# Reading a minibinder interface, mutation by mutation

The binder covered a mostly helical patch of a peptidoglycan binding-like domain-containing protein from an unclassified *Mesorhizobium*. The patch had a hydrophobic center, with a lysine and a glutamate on one flank and a loop arginine on the other.

Target: MSAPLTTLPGNANKFKEIVLQVQFAMLAYGYYTGELDGTMNPEMRTGLTKLQSDYNLKVTGTITPETLNALRVVAQ

Starting binder, 81 residues: MDPIERRFVRLLKEVARREMALRRSGDNSPATRRRIEALIRLNQWLVKIATTYVLIKEAGGDAEAFAREQLAGFLKELAKQ

The two are predicted to dock like this:
């Protein structure tokens, strides 16, 4: 049975889930060595800029759709 | 990182290496395209398994049981590739 729509996570919970997915992928690809805490910490921002530069993406230091695709992360 | 999380990282690195090897092979056949697509789906699945594991562990749930069940299915599909 599928969960009712009212049990879907809010924006904060969805954001934490996305950040965790990105942290895990970045850790596996060598762009992150910090905690899997689901927060946009300074090491994660640094890793994002390096990854974006290496992948020829716009360097923003933030999670972008292009970054998610490069990491194979499904945001939805 | 706990040992289960380290295993997720090792597996994700392996899936990524297999995808890159196929892309670098120069083989553009439909069979190779299908293998690449399957590896991408496995990559996405593993990232989701690892994330869910962390969230269950944080919530005090039985994350180890979740990981055992999911990894059994994951490894079976990876072996086909």
């Amino acid at each position: 049975m599928s969960a009712p729509l009212t049990t879907l996570p809010g924006n904060a919970n969805k954001f934490k889930e996305i950040v965790l997915q990105v942290q895990f992928a970045m850790l596996a690809y060598g762009y992150y060595t910090g905690e899997l805490d689901g927060t946009m910490n300074p090491e994660m921002r640094t890793g994002l800029t390096k990854l974006q530069s290496d992948y020829n993406l716009k360097v923003t230091g933030t999670i972008t759709p292009e970054t998610l695709n490069a990491l194979r992360v499904v945001a939805q | 990182m706990d040992p289960i999380e380290r295993r997720f990282v090792r597996l994700l690195k392996e899936v990524a290496r297999r995808e890159m090897a196929l892309r670098r092979s120069g083989d553009n056949s439909p069979a190779t395209r299908r293998r690449i697509e399957a590896l991408i789906r496995l990559n996405q699945w593993l990232v989701k398994i690892a994330t869910t594991y962390v969230l269950i562990k944080e919530a005090g749930g039985d994350a180890e049981a979740f990981a055992r069940e999911q990894l059994a299915g994951f490894l079976k599909e990876l072996a086909k590739q």

Structures and outcomes alike were computed, with binding effects predicted from modelled interfaces rather than measured.

Binder helices 1 and 2 lay across target L20, F24, L27, A28 and Y29. Each candidate was compared with its parent, the best design so far. All mutations were in the binder.

## 1. P30K, T32V

Neither helix 2 residue steadily touched the target. The predicted effect was neutral. Both replacements also stayed clear, and the parent was kept.

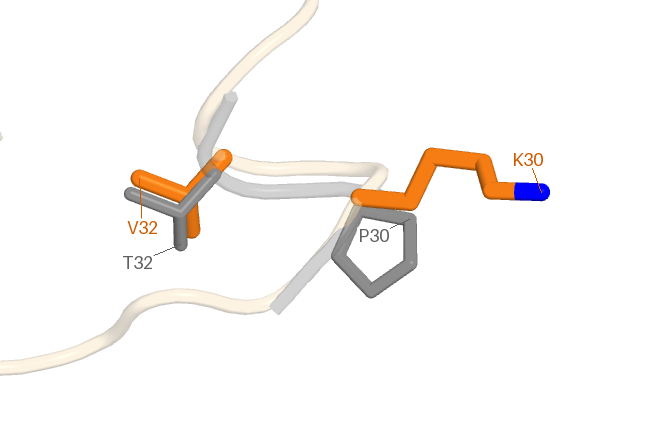
P30K and T32V, with old side chains gray and new ones orange; target residues, blue in close-ups, are too distant to appear. Dashes in these pictures mark polar contacts in a single prediction; the text goes by what most predictions agree on, which may be fewer bonds.

## 2. E5K, L12Q

On helix 1, E5 grazed target F24 and L36, while L12 rested against F24 and A28. The calculation strongly disfavored the pair. K5 met L36 and Q12 kept leucine's partners, but binder N43 lost its hydrogen bond to target Y29. A polar amide probably suited this greasy surface poorly.

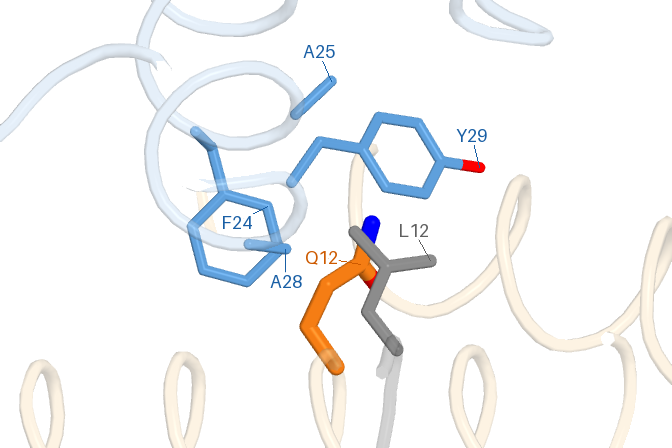
L12Q beside target F24, A25, A28 and Y29.

## 3. A16L, T52R

A16 touched target Y29, while T52, on helix 2, had no steady partner. The predicted effect was positive, making this the parent. L16 reached both A28 and Y29, R52 made no lasting contact, and binder Q44 gained a hydrogen bond to the target R72 backbone. Which mutation helped was unclear.

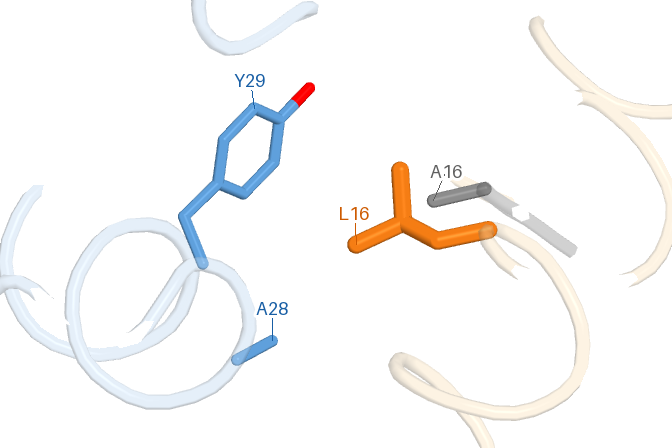
A16L beside target A28 and Y29.

## 4. L12K, K13H, N43L

L12 and K13 lay against target A28, and N43 against R72. The predicted effect was strongly negative. H13 only brushed A28, and L43 stayed on R72. K12 contacted F24, A25 and A28, where burying a charge was probably costly.

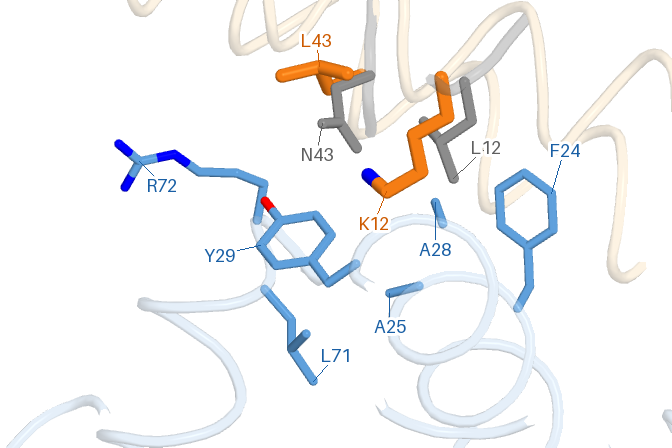
L12K and N43L near target F24, A28, Y29 and R72.

## 5. V9I, L12F, I40N, L55K

V9 touched target F24 and L27, L12 touched A28, I40 met R72, and L55 covered K16, E17 and L20. The calculation disfavored this set. I9 and F12 gained partners, but N40 nearly left R72, and K55 traded K16 and L20 for a salt bridge to E17. Lost hydrophobic packing or crowding by phenylalanine may have outweighed the gains.

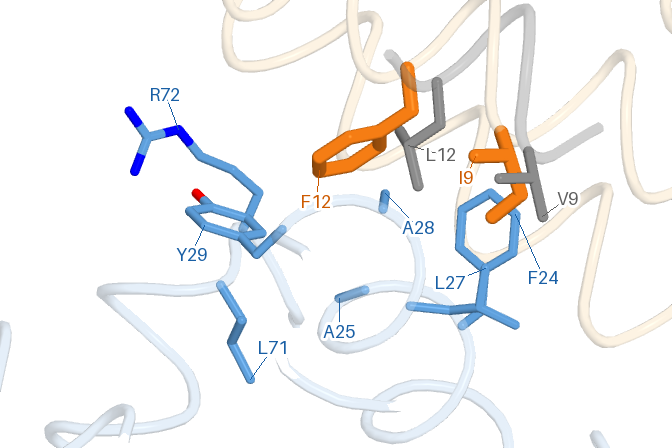
L12F and V9I near target F24, L27, A28 and Y29.

## 6. K13I, R24A, N43L, A59G

K13 contacted target A28 and N43 contacted R72; binder R24 and A59 had no steady partners. The calculation favored this candidate, which became the parent. I13 and L43 kept the same partners, perhaps suiting them better as nonpolar residues, while binder L12 regained target F24. The presence of N43L here suggested that it was not candidate 4's main problem.

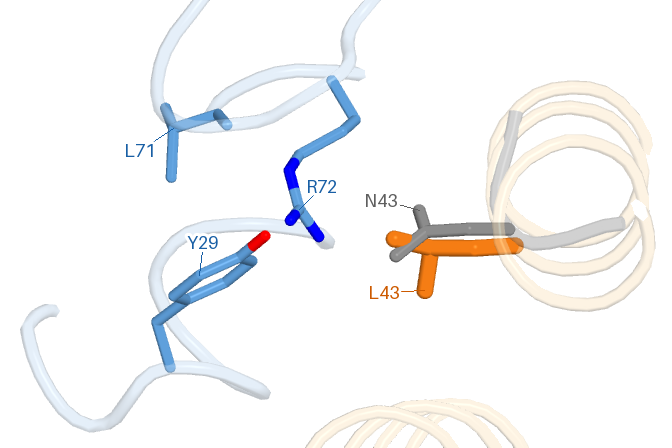
N43L beside target Y29, L71 and R72.

## 7. I13T, E19T

I13 leaned on target A28, and E19 formed a salt bridge with R72. A large negative effect was predicted. T13 scarcely reached A28, and T19 lost steady contact altogether. Removing the arginine's charge partner was the likelier cause.

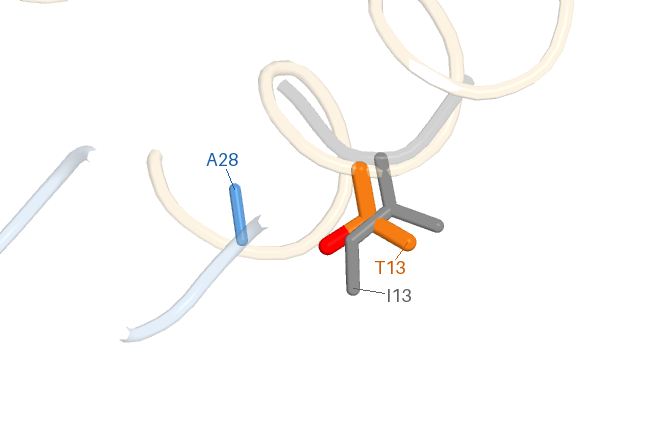
I13T beside target A28.

## 8. Q44E, L55V, E58I

Along helix 2, Q44 hydrogen-bonded to the target R72 backbone, L55 covered K16, E17 and L20, and E58 paired with K16. The calculation weighed heavily against the trio. E44 touched only V74, V55 only E17, and I58 nothing steadily. Losing polar anchors on both flanks plausibly explained this, since charged glutamate cannot donate glutamine's hydrogen bond and isoleucine cannot form a salt bridge.

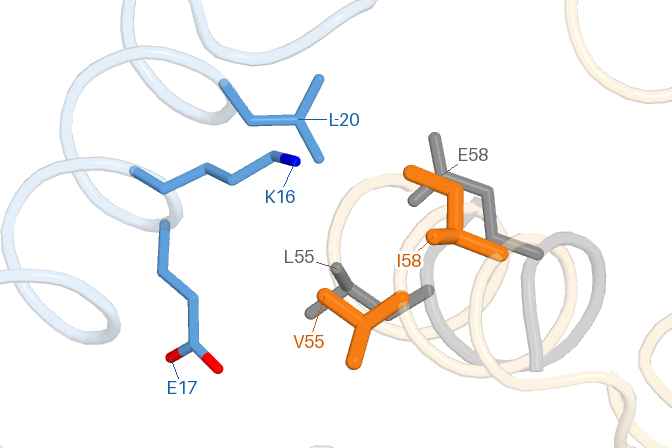
L55V and E58I near target K16, E17 and L20.

## 9. V47H, K48I

V47 sat against target Q21, and K48 hydrogen-bonded to the V74 backbone. The predicted effect was sharply negative. H47 reached Q21, A25, R72 and V73 and bonded to the R72 backbone, but binder Q44 lost its own bond there, and I48 merely grazed Q21. The bulkier, polar ring may have disrupted a close fit.

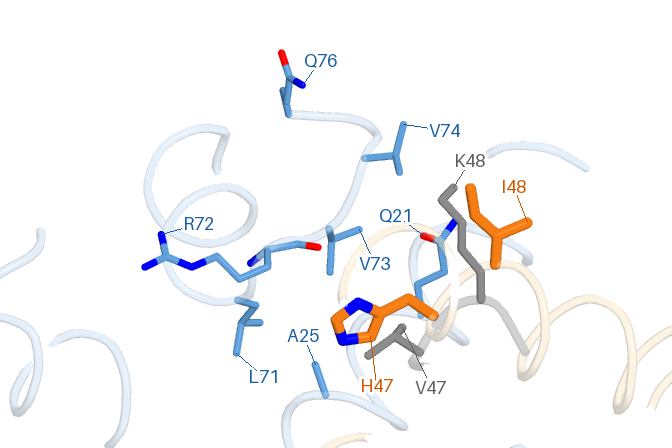
V47H and K48I near target Q21, A25, R72 and V74.

## 10. E5L, I13K, L16A, E77D

E5 touched target L36, I13 touched A28, and L16 met A28 and Y29; E77, on helix 3, had no partner. The calculation showed no clear preference, so the parent stayed. L5 added F24, K13 shifted to L27, and A16 kept both partners. Binder E19, M20 and L43 engaged Y29 while M1 and V9 lost contacts, perhaps an even trade.

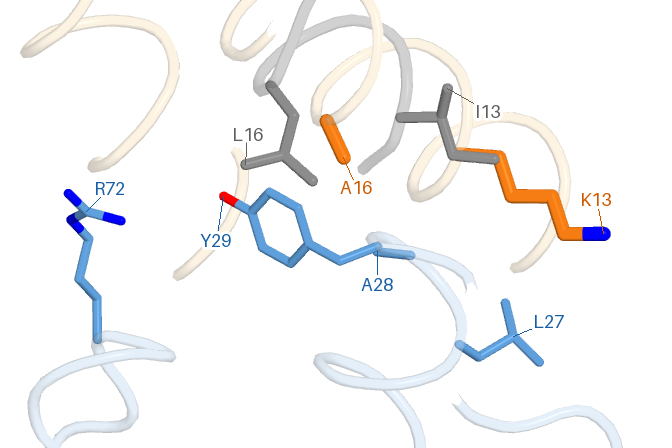
L16A and I13K near target L27, A28, Y29 and R72.

## 11. V9A, L16A, R23Q

V9 contacted target F24 and L27, L16 contacted A28 and Y29, and R23 sat near the like-charged R72. The predicted effect was positive, and this became the parent. A9 retained L27, A16 kept both partners, and binder E19 again hydrogen-bonded to Y29. Uncharged Q23 only skimmed R72, plausibly relieving repulsion, though no mutation was isolated.

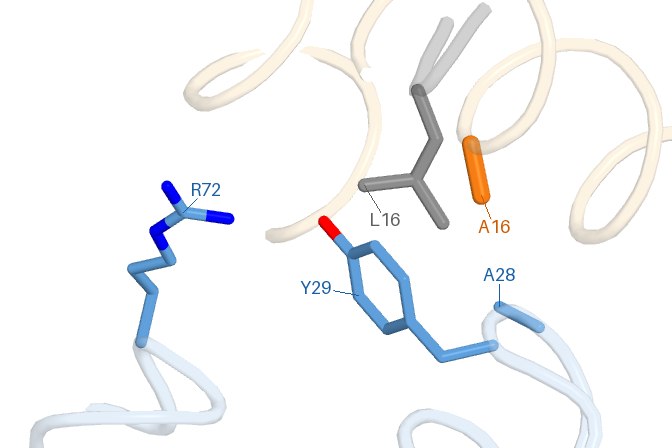
L16A beside target A28, Y29 and R72.

## 12. M1L, E58D

M1, at the binder's tip, touched target L36, and E58 paired with K16. The predicted effect was negligible, and neither mutation was kept. Both interactions survived, apparently because each replacement preserved the chemistry.

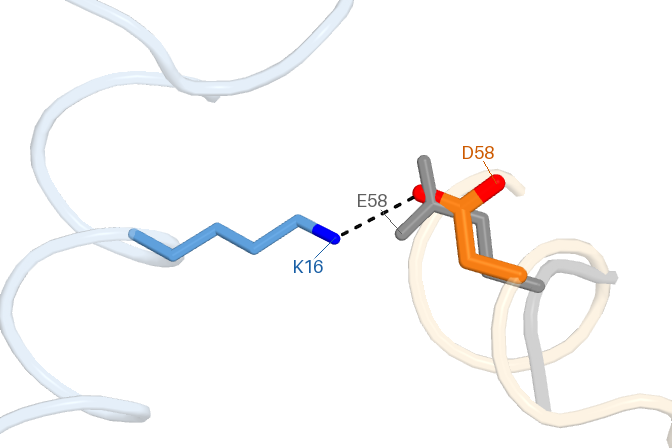
E58D beside target K16.

## 13. I13N, L55V

I13 rested on target L27, and L55 on K16, E17 and L20. The calculation rated this level with the parent, which stayed. N13 hydrogen-bonded to the L27 and A28 backbone, while V55 touched only E17. Unless these changes offset each other, L55V was probably a minor part of candidate 8's penalty.

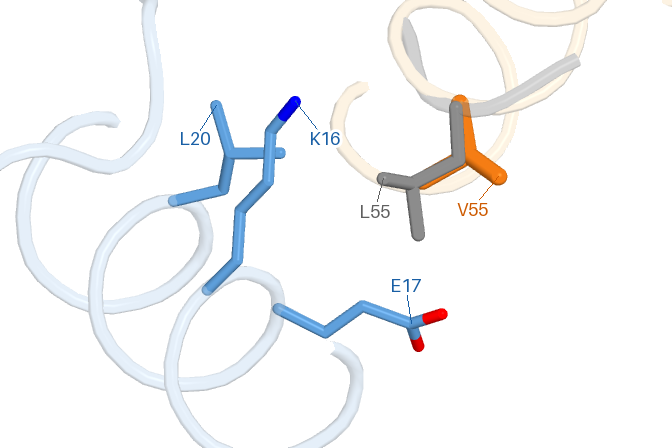
L55V near target K16, E17 and L20.

## 14. L12F, L43V

L12 nestled against target F24, L27 and A28, and L43 against Y29. This pair was strongly disfavored by the calculation. F12 left L27 and gained A25 and Y29, V43 moved to R72, and binder A9 and I13 lost L27 too. The larger ring may have displaced helix 1, although shortening residue 43 could also have mattered.

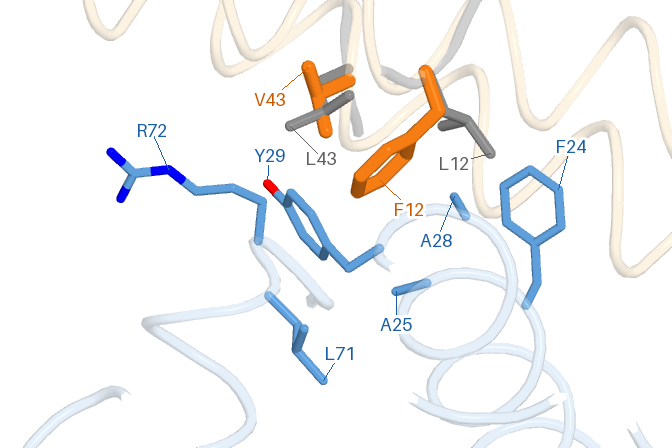
L12F and L43V near target F24, A28, Y29 and R72, with the old binder laid onto the new pose.

## 15. L12Q, E19D, Q23L

L12 touched target F24, L27 and A28, E19 engaged Y29 and R72, and Q23 skimmed R72. The predicted effect was negative and large. Q12 lost L27, L23 had no steady partner, and D19 kept the Y29 hydrogen bond without the salt bridge. Aspartate was probably too short, and glutamine again too polar.

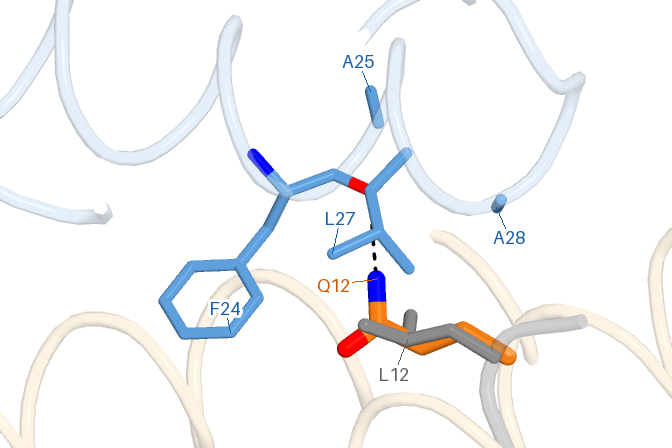
L12Q beside target F24, A25, L27 and A28.

## 16. P30R, E77A

Neither residue had a steady target partner. The calculation was indifferent, and the parent remained. The replacements made no contacts either. Binder R52 lost a salt bridge it had acquired with target E17, suggesting that this pairing was dispensable.

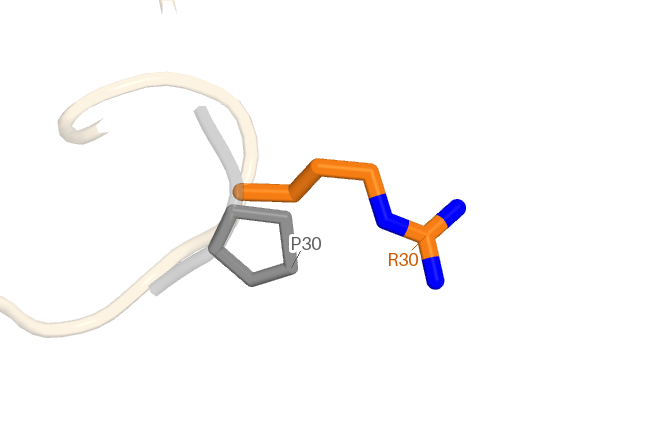
P30R, with no target residue close enough to draw.

## 17. I4T, R68E

I4, on helix 1, and R68, on helix 3, lacked steady target contacts. The predicted effect was essentially nil. Both replacements stayed off the interface, which probably explained why even a charge reversal passed unnoticed.

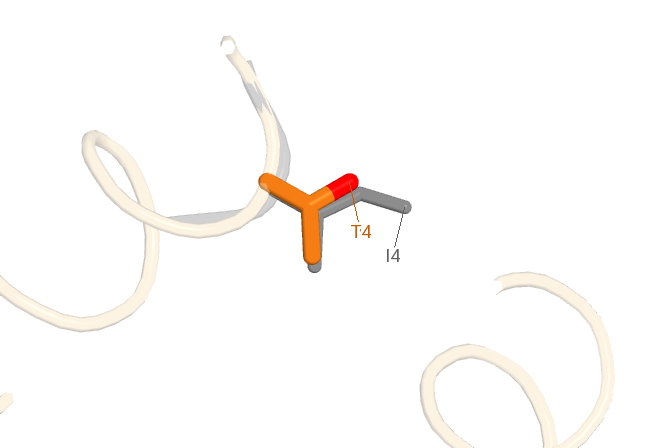
I4T, with no target residue close enough to draw.

## What the target wanted

Candidate 11 was the best overall, carrying V9A, K13I, R23Q, R24A, N43L, T52R and A59G. The calculation strongly favored it over the start and modelled its interface confidently.

Final binder: MDPIERRFARLLIEVARREMALQASGDNSPATRRRIEALIRLLQWLVKIATRYVLIKEGGGDAEAFAREQLAGFLKELAKQ

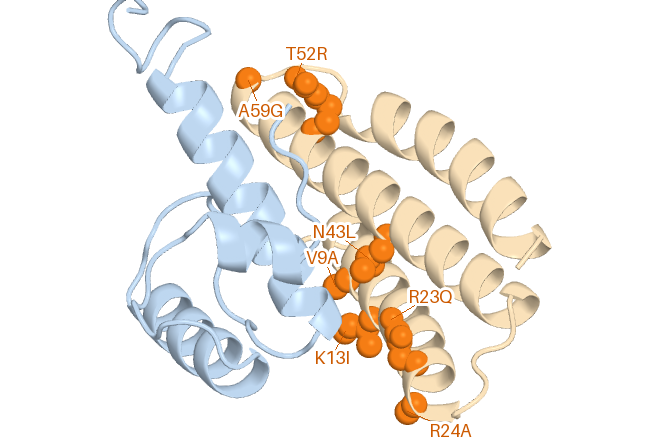
The final complex, with the target pale blue, the binder pale orange and side chains that differ from the start as orange spheres.

The predictions favored a close-fitting hydrophobic center, though mutations always came in groups, so individual roles remained inferences. Binder L12 lay against target F24, L27 and A28, and every candidate with glutamine, lysine or phenylalanine there was disfavored. Compact V47, A50, T51 and V54 covered the stretch around target L20, Q21 and F24, while A16, M20 and L43 met Y29.

On the flanks, the predictions favored matched polar partners: a full-length glutamate at binder 19 for target R72 and Y29, a hydrogen-bond donor such as glutamine at 44 for the R72 backbone, and either acidic residue at 58 for K16. Binder positions 13 and 16 accepted some variety, and changes away from the interface alone did little. The calculations argued against extra bulk or polarity at 12 and 47, against removing the flanking anchors and, more tentatively, against a positive charge at 23 beside target R72.